# Editing a Nanobody Against PqqD

The target was coenzyme PQQ synthesis protein D (PqqD) from Clostridia.

Target sequence: MKLKKEFLCHTTDQEAMLVPTGRAGFAGLVRGNKTLGIILNLLEKETTEAEIIAAMKARFDAPEEVLARDVRTALQNLRDVGALAE

Starting nanobody, numbered sequentially along the chain: QVQLQESGGGLVQAGGSLRVSCAASGRTFSNYRMAWFRQAPGKEREFLAAMLSPLMTVYGDSVRGRFTISRDYAKNSVDLQLDGLRPEDTAVYYCAAQPKSFKTLRRENFKYWGQGTQVTVSS

In silico complex, binder last:
Amino acid sequence: MKLKKEFLCHTTDQEAMLVPTGRAGFAGLVRGNKTLGIILNLLEKETTEAEIIAAMKARFDAPEEVLARDVRTALQNLRDVGALAE
Amino acid sequence: QVQLQESGGGLVQAGGSLRVSCAASGRTFSNYRMAWFRQAPGKEREFLAAMLSPLMTVYGDSVRGRFTISRDYAKNSVDLQLDGLRPEDTAVYYCAAQPKSFKTLRRENFKYWGQGTQVTVSS
């Protein structure tokens, strides 16, 4: 899975932004927190849910089940707006 | 079974700010996505913002960074902060809800609507 090339990703230390270009399933701007931003950066290349969870575990001092839930939620939200290529 | 009630509308000067709130009944937030729309005189209802999850929000094209959607857990509400208001932002602002199983944020997919709150921006 990876981010579709039709979506421009911009991240900072505190937040994330996705901007659809050309034809998107919806017109609008996606905004998210730092956690979403890290996940978006990992999705710049082909990856898996398991690899994303592992990368989050290496970066955050949080229970694995919390990180896994956040990753799963983010991936589903990205599917809902049509931003995820699988 | 979903009951939505908006509040916080009023008259504000151009350049000003206003916060509108949407109180929702009981278990609404666990099963539904919440969104804000508006309708100006003579125009169709326009999507402004939705909360997909605590991680991710979506904004319509007309917002251009001036509005912020947020959840207030203490009040059990979804709020829309309106900044940099202009006379063309004058409209009735509506809270709406759709089941989380829906895949799009189109107006026709929102089944529950509040009564609306009037926001009037003077020059």
């Amino acid at each position: 899975m990876k981010l579709k090339k039709e979506f421009l990703c911009h991240t900072t230390d505190q937040e994330a932004m996705l901007v659809p270009t050309g034809r998107a399933g919806f017109a609008g701007l996606v905004r998210g927190n730092k956690t979403l931003g890290i996940i978006l950066n990992l999705l710049e290349k082909e990856t898996t849910e398991a690899e994303i969870i592992a990368a989050m575990k290496a970066r955050f001092d949080a229970p694995e089940e919390v990180l896994a839930r956040d990753v799963r939620t983010a991936l589903q939200n990205l599917r809902d707006v049509g931003a995820l290529a699988e | 079974q979903v009951q939505l009630q908006e509040s916080g509308g009023g008259l504000v000067q151009a350049g000003g700010s206003l916060r509108v709130s949407c109180a929702a009944s009981g278990r609404t937030f666990s099963n539904y996505r919440m969104a804000w729309f508006r309708q100006a005189p003579g125009k169709e209802r326009e999507f402004l913002a939705a909360m997909l999850s605590p991680l991710m929000t979506v904004y319509g094209d007309s917002v251009r960074g001036r509005f912020t959607i947020s959840r207030d857990y203490a009040k059990n509400s979804v709020d829309l902060q309106l900044d940099g208001l202009r006379p063309e932002d004058t409209a009735v602002y509506y809270c709406a809800a759709q089941p989380k199983s829906f895949k799009t944020l189109r107006r026709e997919n929102f089944k529950y609507w509040g009564q609306g709150t009037q926001v009037t921006v003077s020059s």

None of these binders was made or assayed; all structures and binding effects are predictions.

## 1. T57F/K103E

The starting nanobody served as the first template. Its Thr57, in CDR2, hydrogen-bonded to the backbone of target Arg31 through both main chain and side chain, while its Lys103, in CDR3, grazed target Asp80. Once the binder took on T57F/K103E, its predicted engagement was severely impaired. No reliable complex emerged. Losing the threonine hydroxyl or placing an acid near Asp80 could each have contributed.

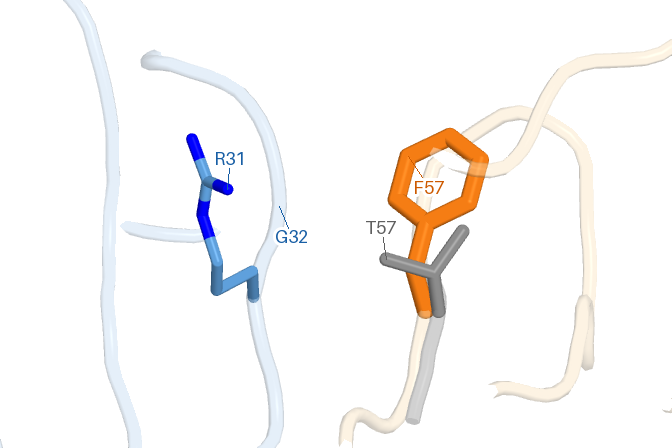
T57F beside target Arg31 and Gly32, with the old side chain gray, the new one orange and target residues blue. These views use one predicted model apiece and draw its polar contacts as dashes; the description keeps to bonds found in a majority of the models.

## 2. S53Y

S53Y replaced a CDR2 serine that hydrogen-bonded to target Asn77. It left the nanobody a weaker predicted binder. The tyrosine only brushed target Thr73 and Asn77, and despite gains elsewhere, binder Leu55 lost contact with target Asn33, Asp70 and Thr73. The bulky ring probably displaced the loop.

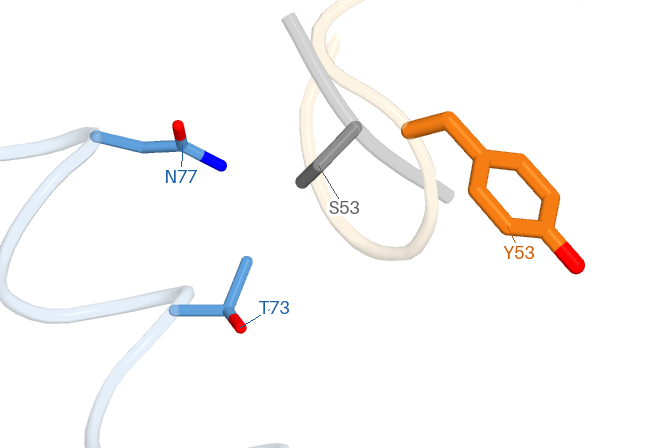
S53Y with target Thr73 and Asn77.

## 3. T57Y/V58M

This variant changed binder Thr57, bonded to the backbone of target Arg31, and binder Val58, which rested against target Phe26. The pair amounted to a major downgrade in predicted binding, with no dependable placement. An aromatic residue at 57 may again have disturbed the backbone pairing, though neither edit was isolated.

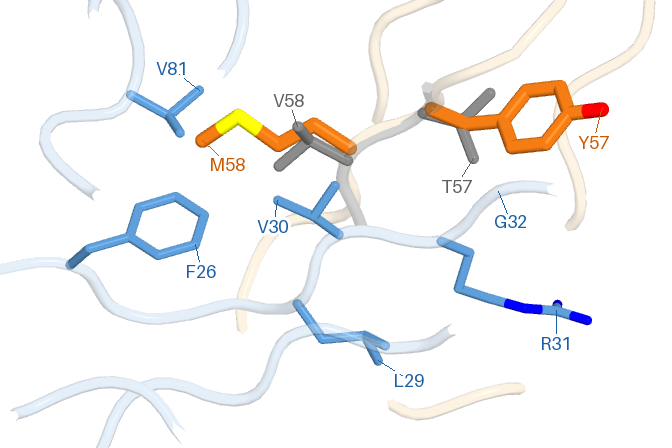
T57Y/V58M among target Phe26, Leu29, Val30, Arg31, Gly32 and Val81.

## 4. Y59L

Y59L altered a CDR2 tyrosine that paired with the backbone of target Leu29 and lay against target Arg31. Its computed effect, relative to the template, was to reduce binding sharply. Leucine kept both interactions, but binder Leu55 lost target Asn33, Thr35 and Ala74. The local contacts did not explain this more distant loosening.

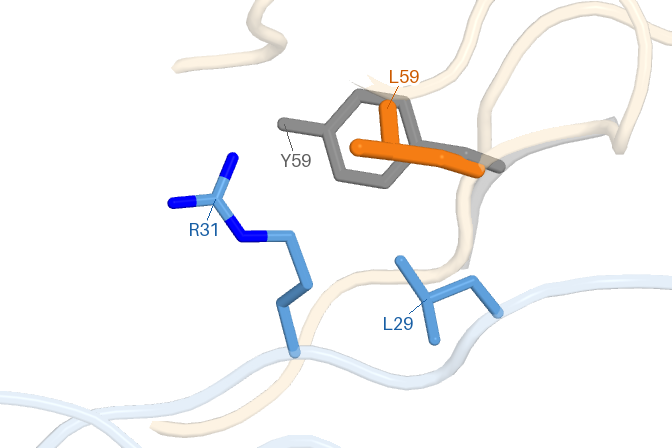
Y59L with target Leu29 and Arg31.

## 5. R33Y

The binder was next modified through R33Y, in CDR1, where arginine formed a salt bridge with target Asp80. Its predicted affinity rose, and this variant became the template. Tyr33 hydrogen-bonded to target Asn77 and Asp80 and packed against the latter. Binder Phe47 and Leu105 also gained contact with target Phe26, and binder Val58 with target Gly28. A rigid ring tipped with a hydroxyl apparently suited these neighbors on the target helix better than a flexible charged chain.

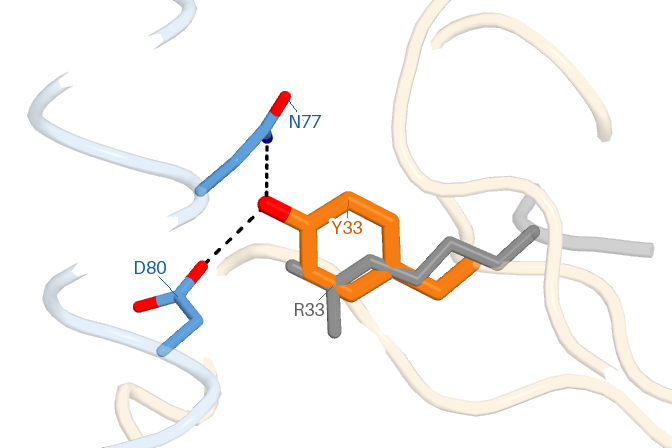
R33Y with target Asn77 and Asp80.

## 6. L52H/Y59N

In CDR2, Leu52 leaned on target Asn77, and Tyr59 engaged target Leu29 and Arg31. With L52H/Y59N, the binder's modelled engagement was greatly impaired, and its position became uncertain. Both edits exchanged packing surface for more polar groups, and either might have been responsible.

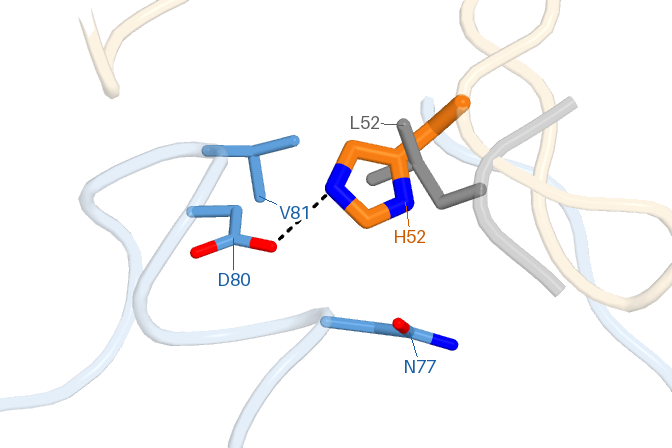
L52H near target Asn77, Asp80 and Val81.

## 7. Y33S

Y33S shortened the binder side chain that reached target Asn77 and Asp80. The result was a weaker binder in the prediction. Serine made no lasting contact, and the added packing at target Phe26 and Gly28 disappeared. A hydroxyl seemed insufficient without a ring to carry it to the helix.

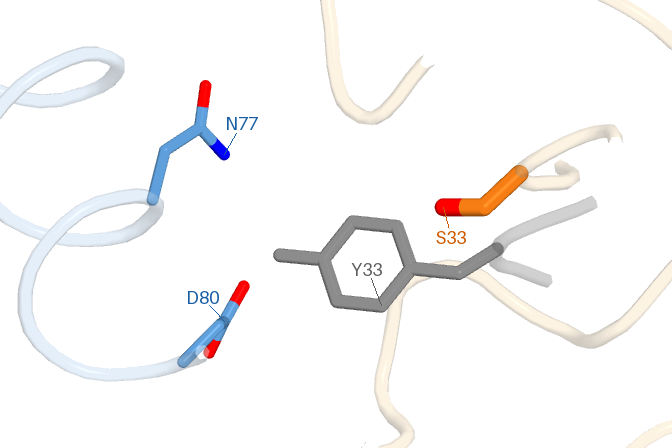
Y33S with target Asn77 and Asp80.

## 8. V58I

V58I added a carbon to the CDR2 valine lying against target Gly28. It counted as a roughly neutral edit for predicted binding and was not carried forward. Isoleucine kept the same contact, suggesting room for a slightly larger branched side chain but no reward for it.

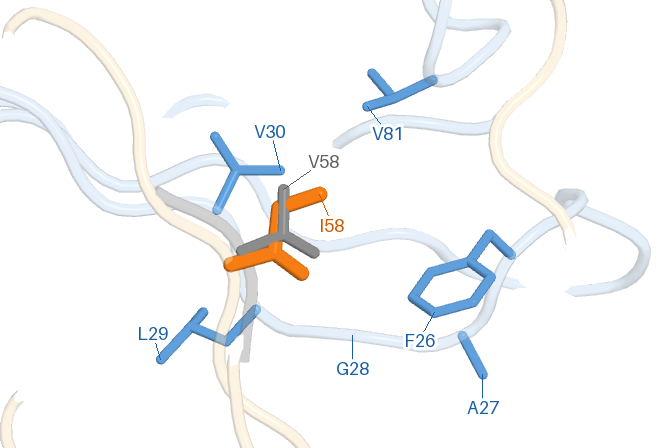
V58I beside target residues Phe26 through Val30, and Val81.

## 9. Y59I

Y59I revisited the binder tyrosine that met target Leu29 and Arg31. It did essentially nothing to computed binding, and the template stayed. The backbone bond to Leu29 survived, while the packing against Arg31 and the side-chain bond from binder Thr57 were lost. A new contact between binder Arg64 and target Leu29 may have compensated. Why isoleucine fared so differently from leucine was unclear, and the two were tried on different templates.

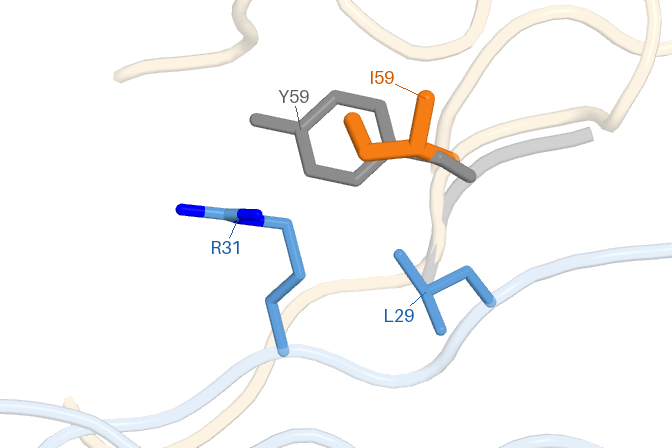
Y59I with target Leu29 and Arg31.

## 10. Y33R/R107E

Y33R/R107E modified binder Tyr33, the partner of target Asn77 and Asp80, and CDR3 Arg107, which skimmed target Phe26. Predicted affinity fell. Arg33 restored its salt bridge, but Glu107 made no stable contact. Binder Val58 lost target Gly28, and binder Leu105 lost a backbone bond to target Asp80. This agreed with the earlier preference for tyrosine, although R107E may have shared the blame.

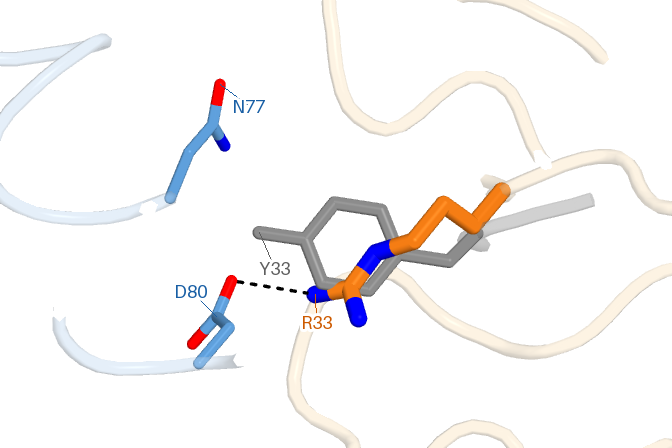
Y33R with target Asn77 and Asp80.

## 11. Y33F/L52D

Binder Tyr33 and Leu52 both contacted target Asn77, with the tyrosine also holding Asp80. When the binder took on Y33F/L52D, its expected engagement was badly impaired. No trustworthy arrangement was found. Phenylalanine lacked the bonding hydroxyl, and aspartate brought negative charge near target Asp80, so both were plausible causes.

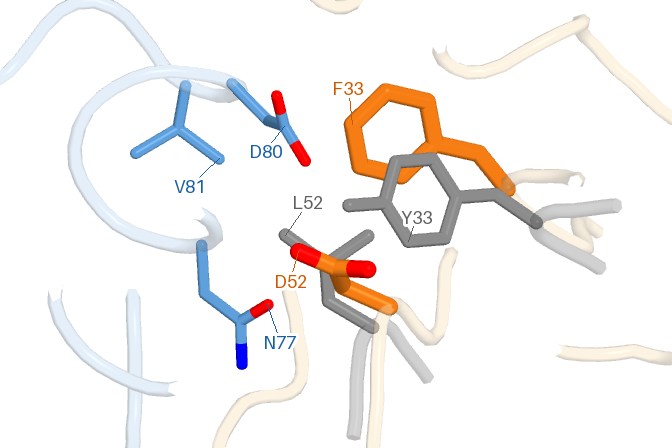
Y33F/L52D near target Asn77, Asp80 and Val81.

## 12. Y33W

Y33W enlarged the binder ring whose hydroxyl served target Asn77 and Asp80. It left a much weaker predicted binder. Tryptophan still lay against Asp80 but made neither hydrogen bond, suggesting that aromatic bulk could not substitute for a well-placed hydroxyl.

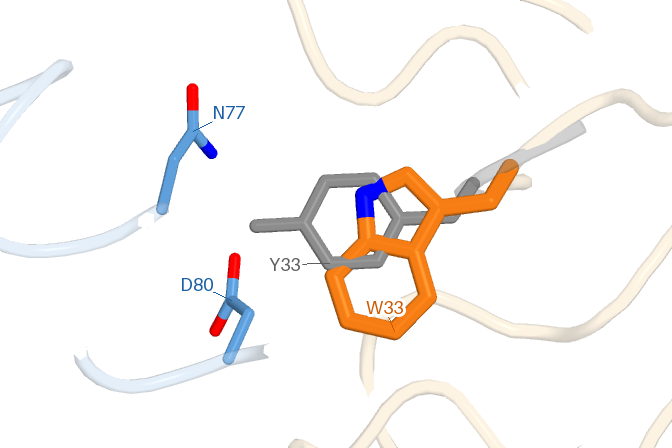
Y33W with target Asn77 and Asp80.

## 13. S53R

S53R put a long, charged side chain in place of the binder serine bonded to target Asn77. This was a steep downgrade in modelled binding, and the nanobody could not be placed reliably. As with tyrosine here, the likeliest difficulty was lack of room.

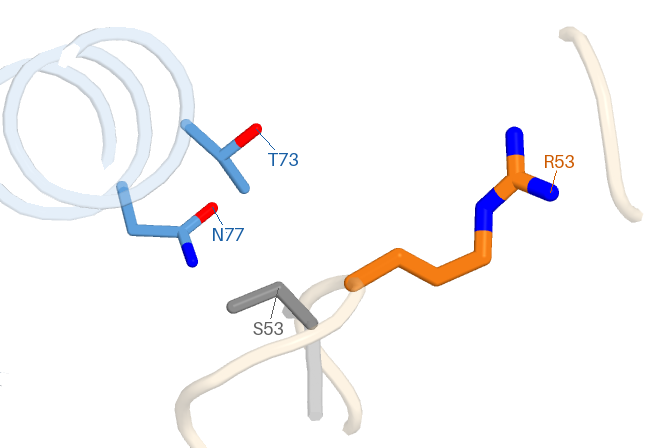
S53R with target Thr73 and Asn77.

## 14. M56L/K103H

Binder Met56 sat among target Val30, Leu36, Asn77, Leu78 and Val81, while binder Lys103 lightly met target Asp80. What M56L/K103H did to predicted binding was improve it, and both edits entered the template. Leu56 kept all those neighbors except Val81, and His103 grazed target Gln76 and Asp80. The less flexible leucine may have suited this largely hydrophobic pocket, but the contacts did not show which edit helped.

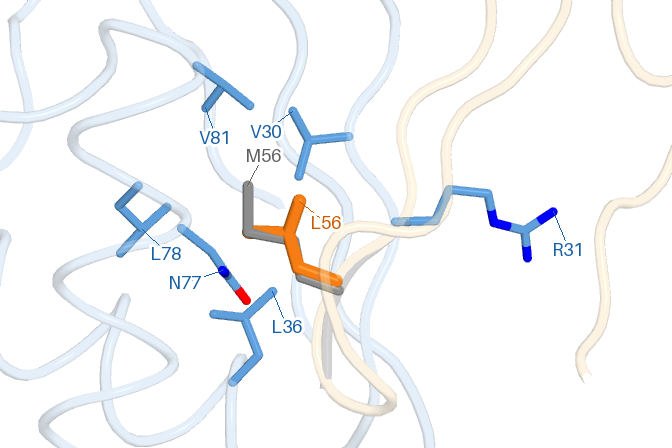
M56L among target Val30, Arg31, Leu36, Asn77, Leu78 and Val81.

## 15. P54D/Q98V

Through P54D/Q98V, the binder was modified at CDR2 Pro54, in marginal contact with target Asn33, and CDR3 Gln98, which had no consistent target partner. Computed affinity rose, making this variant the template. Neither new residue added a contact. Binder His103, however, now hydrogen-bonded to and packed against target Asp80. Meanwhile, binder Phe47 and Val58 lost target Phe26 and Gly28, respectively, and binder Thr57 lost its side-chain bond. The benefit was probably indirect, perhaps a resettling of the loops, and could not be assigned to either edit.

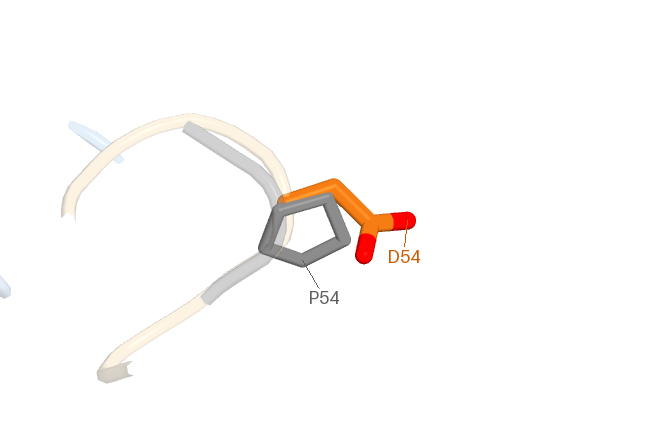
P54D, with no target residue near enough to be drawn.

## 16. L52A/Y59F

Binder Leu52 rested on target Asn77, and binder Tyr59 adjoined target Leu29 and Arg31. On taking L52A/Y59F, the binder had its predicted engagement severely impaired, with no credible complex. Since position 59 had tolerated losing its hydroxyl in Y59I, truncating Leu52 was the likelier cause.

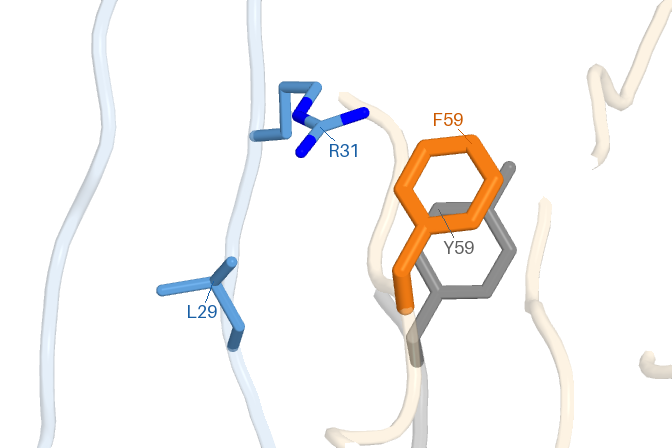
Y59F with target Leu29 and Arg31.

## 17. L52S/L55G

L52S/L55G removed binder Leu52 from beside target Asn77, and binder Leu55 from among target Thr35, Asp70, Thr73 and Ala74. It left the nanobody a far weaker predicted binder, without a well-defined position. Lost nonpolar surface and a more flexible CDR2 were reasonable explanations.

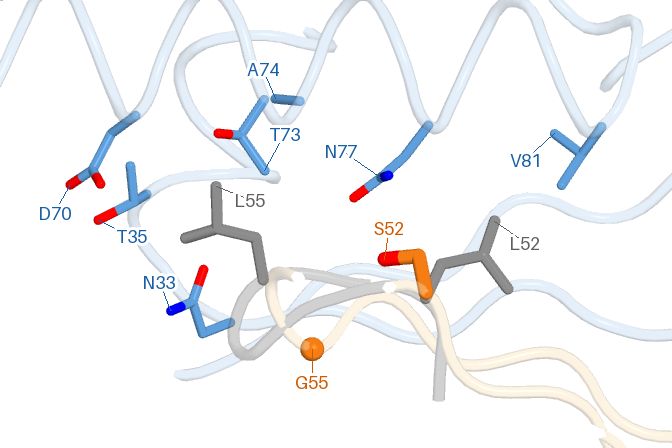
L52S/L55G laid onto the earlier design's pose, near target Asn33, Thr35, Asp70, Thr73, Ala74, Asn77 and Val81.

## 18. L52H

L52H alone replaced the binder leucine touching target Asn77. It represented a large downgrade in computed binding, and no convincing complex formed. This isolated position 52 as sensitive: a flat, polar imidazole apparently could not reproduce leucine's fit against the helix.

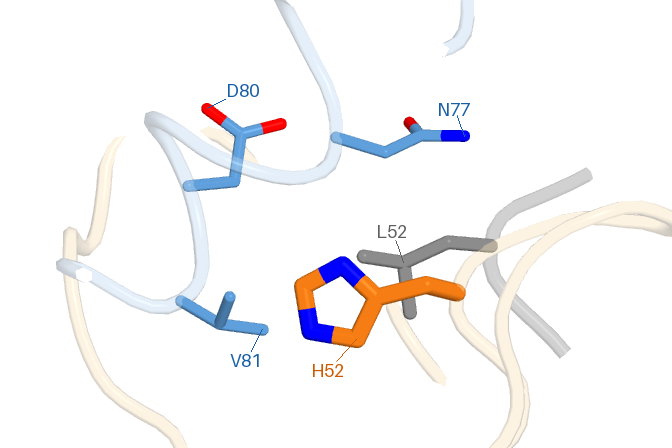
L52H with target Asn77, Asp80 and Val81.

## 19. N31D

N31D introduced a charge at a CDR1 position with no persistent target contact. Relative to the template, it did essentially nothing to predicted binding and was not kept. Aspartate likewise found no partner, probably because the position lay outside the interface.

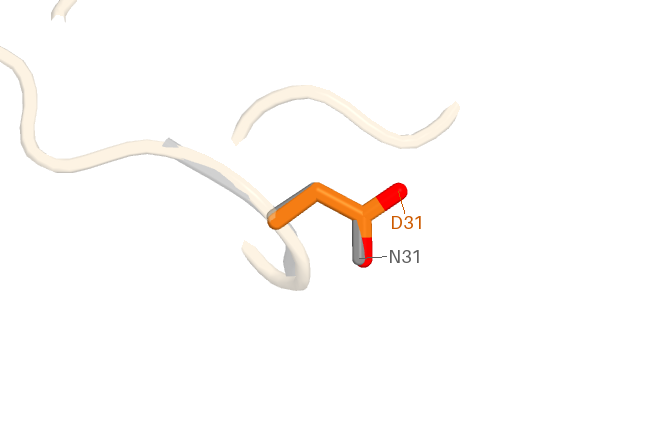
N31D, with no target residue close enough to be shown.

## The final design and what the target favored

The best design was variant 15, carrying R33Y/P54D/M56L/Q98V/K103H. It was predicted to bind far better than the starting nanobody, through a confidently modelled interface.

Final sequence: QVQLQESGGGLVQAGGSLRVSCAASGRTFSNYYMAWFRQAPGKEREFLAAMLSDLLTVYGDSVRGRFTISRDYAKNSVDLQLDGLRPEDTAVYYCAAVPKSFHTLRRENFKYWGQGTQVTVSS

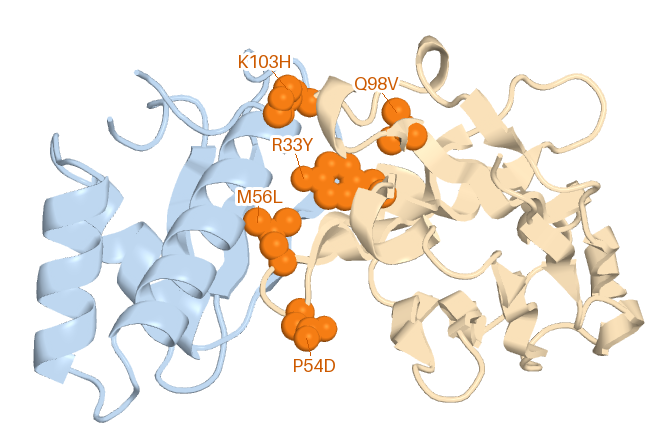
The final complex, with the target pale blue, the binder pale orange and side chains that differ from the start as orange spheres.

The predictions favored an interface carried mainly by CDR2. Binder Thr57 and Tyr59 paired with the backbone of the target strand at Arg31 and Leu29, while binder Val58 and framework Asp61 covered target Phe26 and Ala27. Isoleucine was tolerated at 58 or 59. Toward the target helices, the preferred binder presented leucines at 52, 55 and 56, with a small hydrogen-bonding serine at 53.

Target Asn77 and Asp80 were best served by tyrosine at binder position 33, which combined reach, packing and a hydroxyl, with binder His103 also engaging Asp80. The binder's Leu56 and His103, like its Asp54 and Val98, were supported only as a pair.

The predictions disfavored bulk at 53, leucine at 59, and serine, arginine or tryptophan at 33. Every variant that replaced Leu52 or put an aromatic ring at 57 also fared far worse, although among those only L52H was examined alone.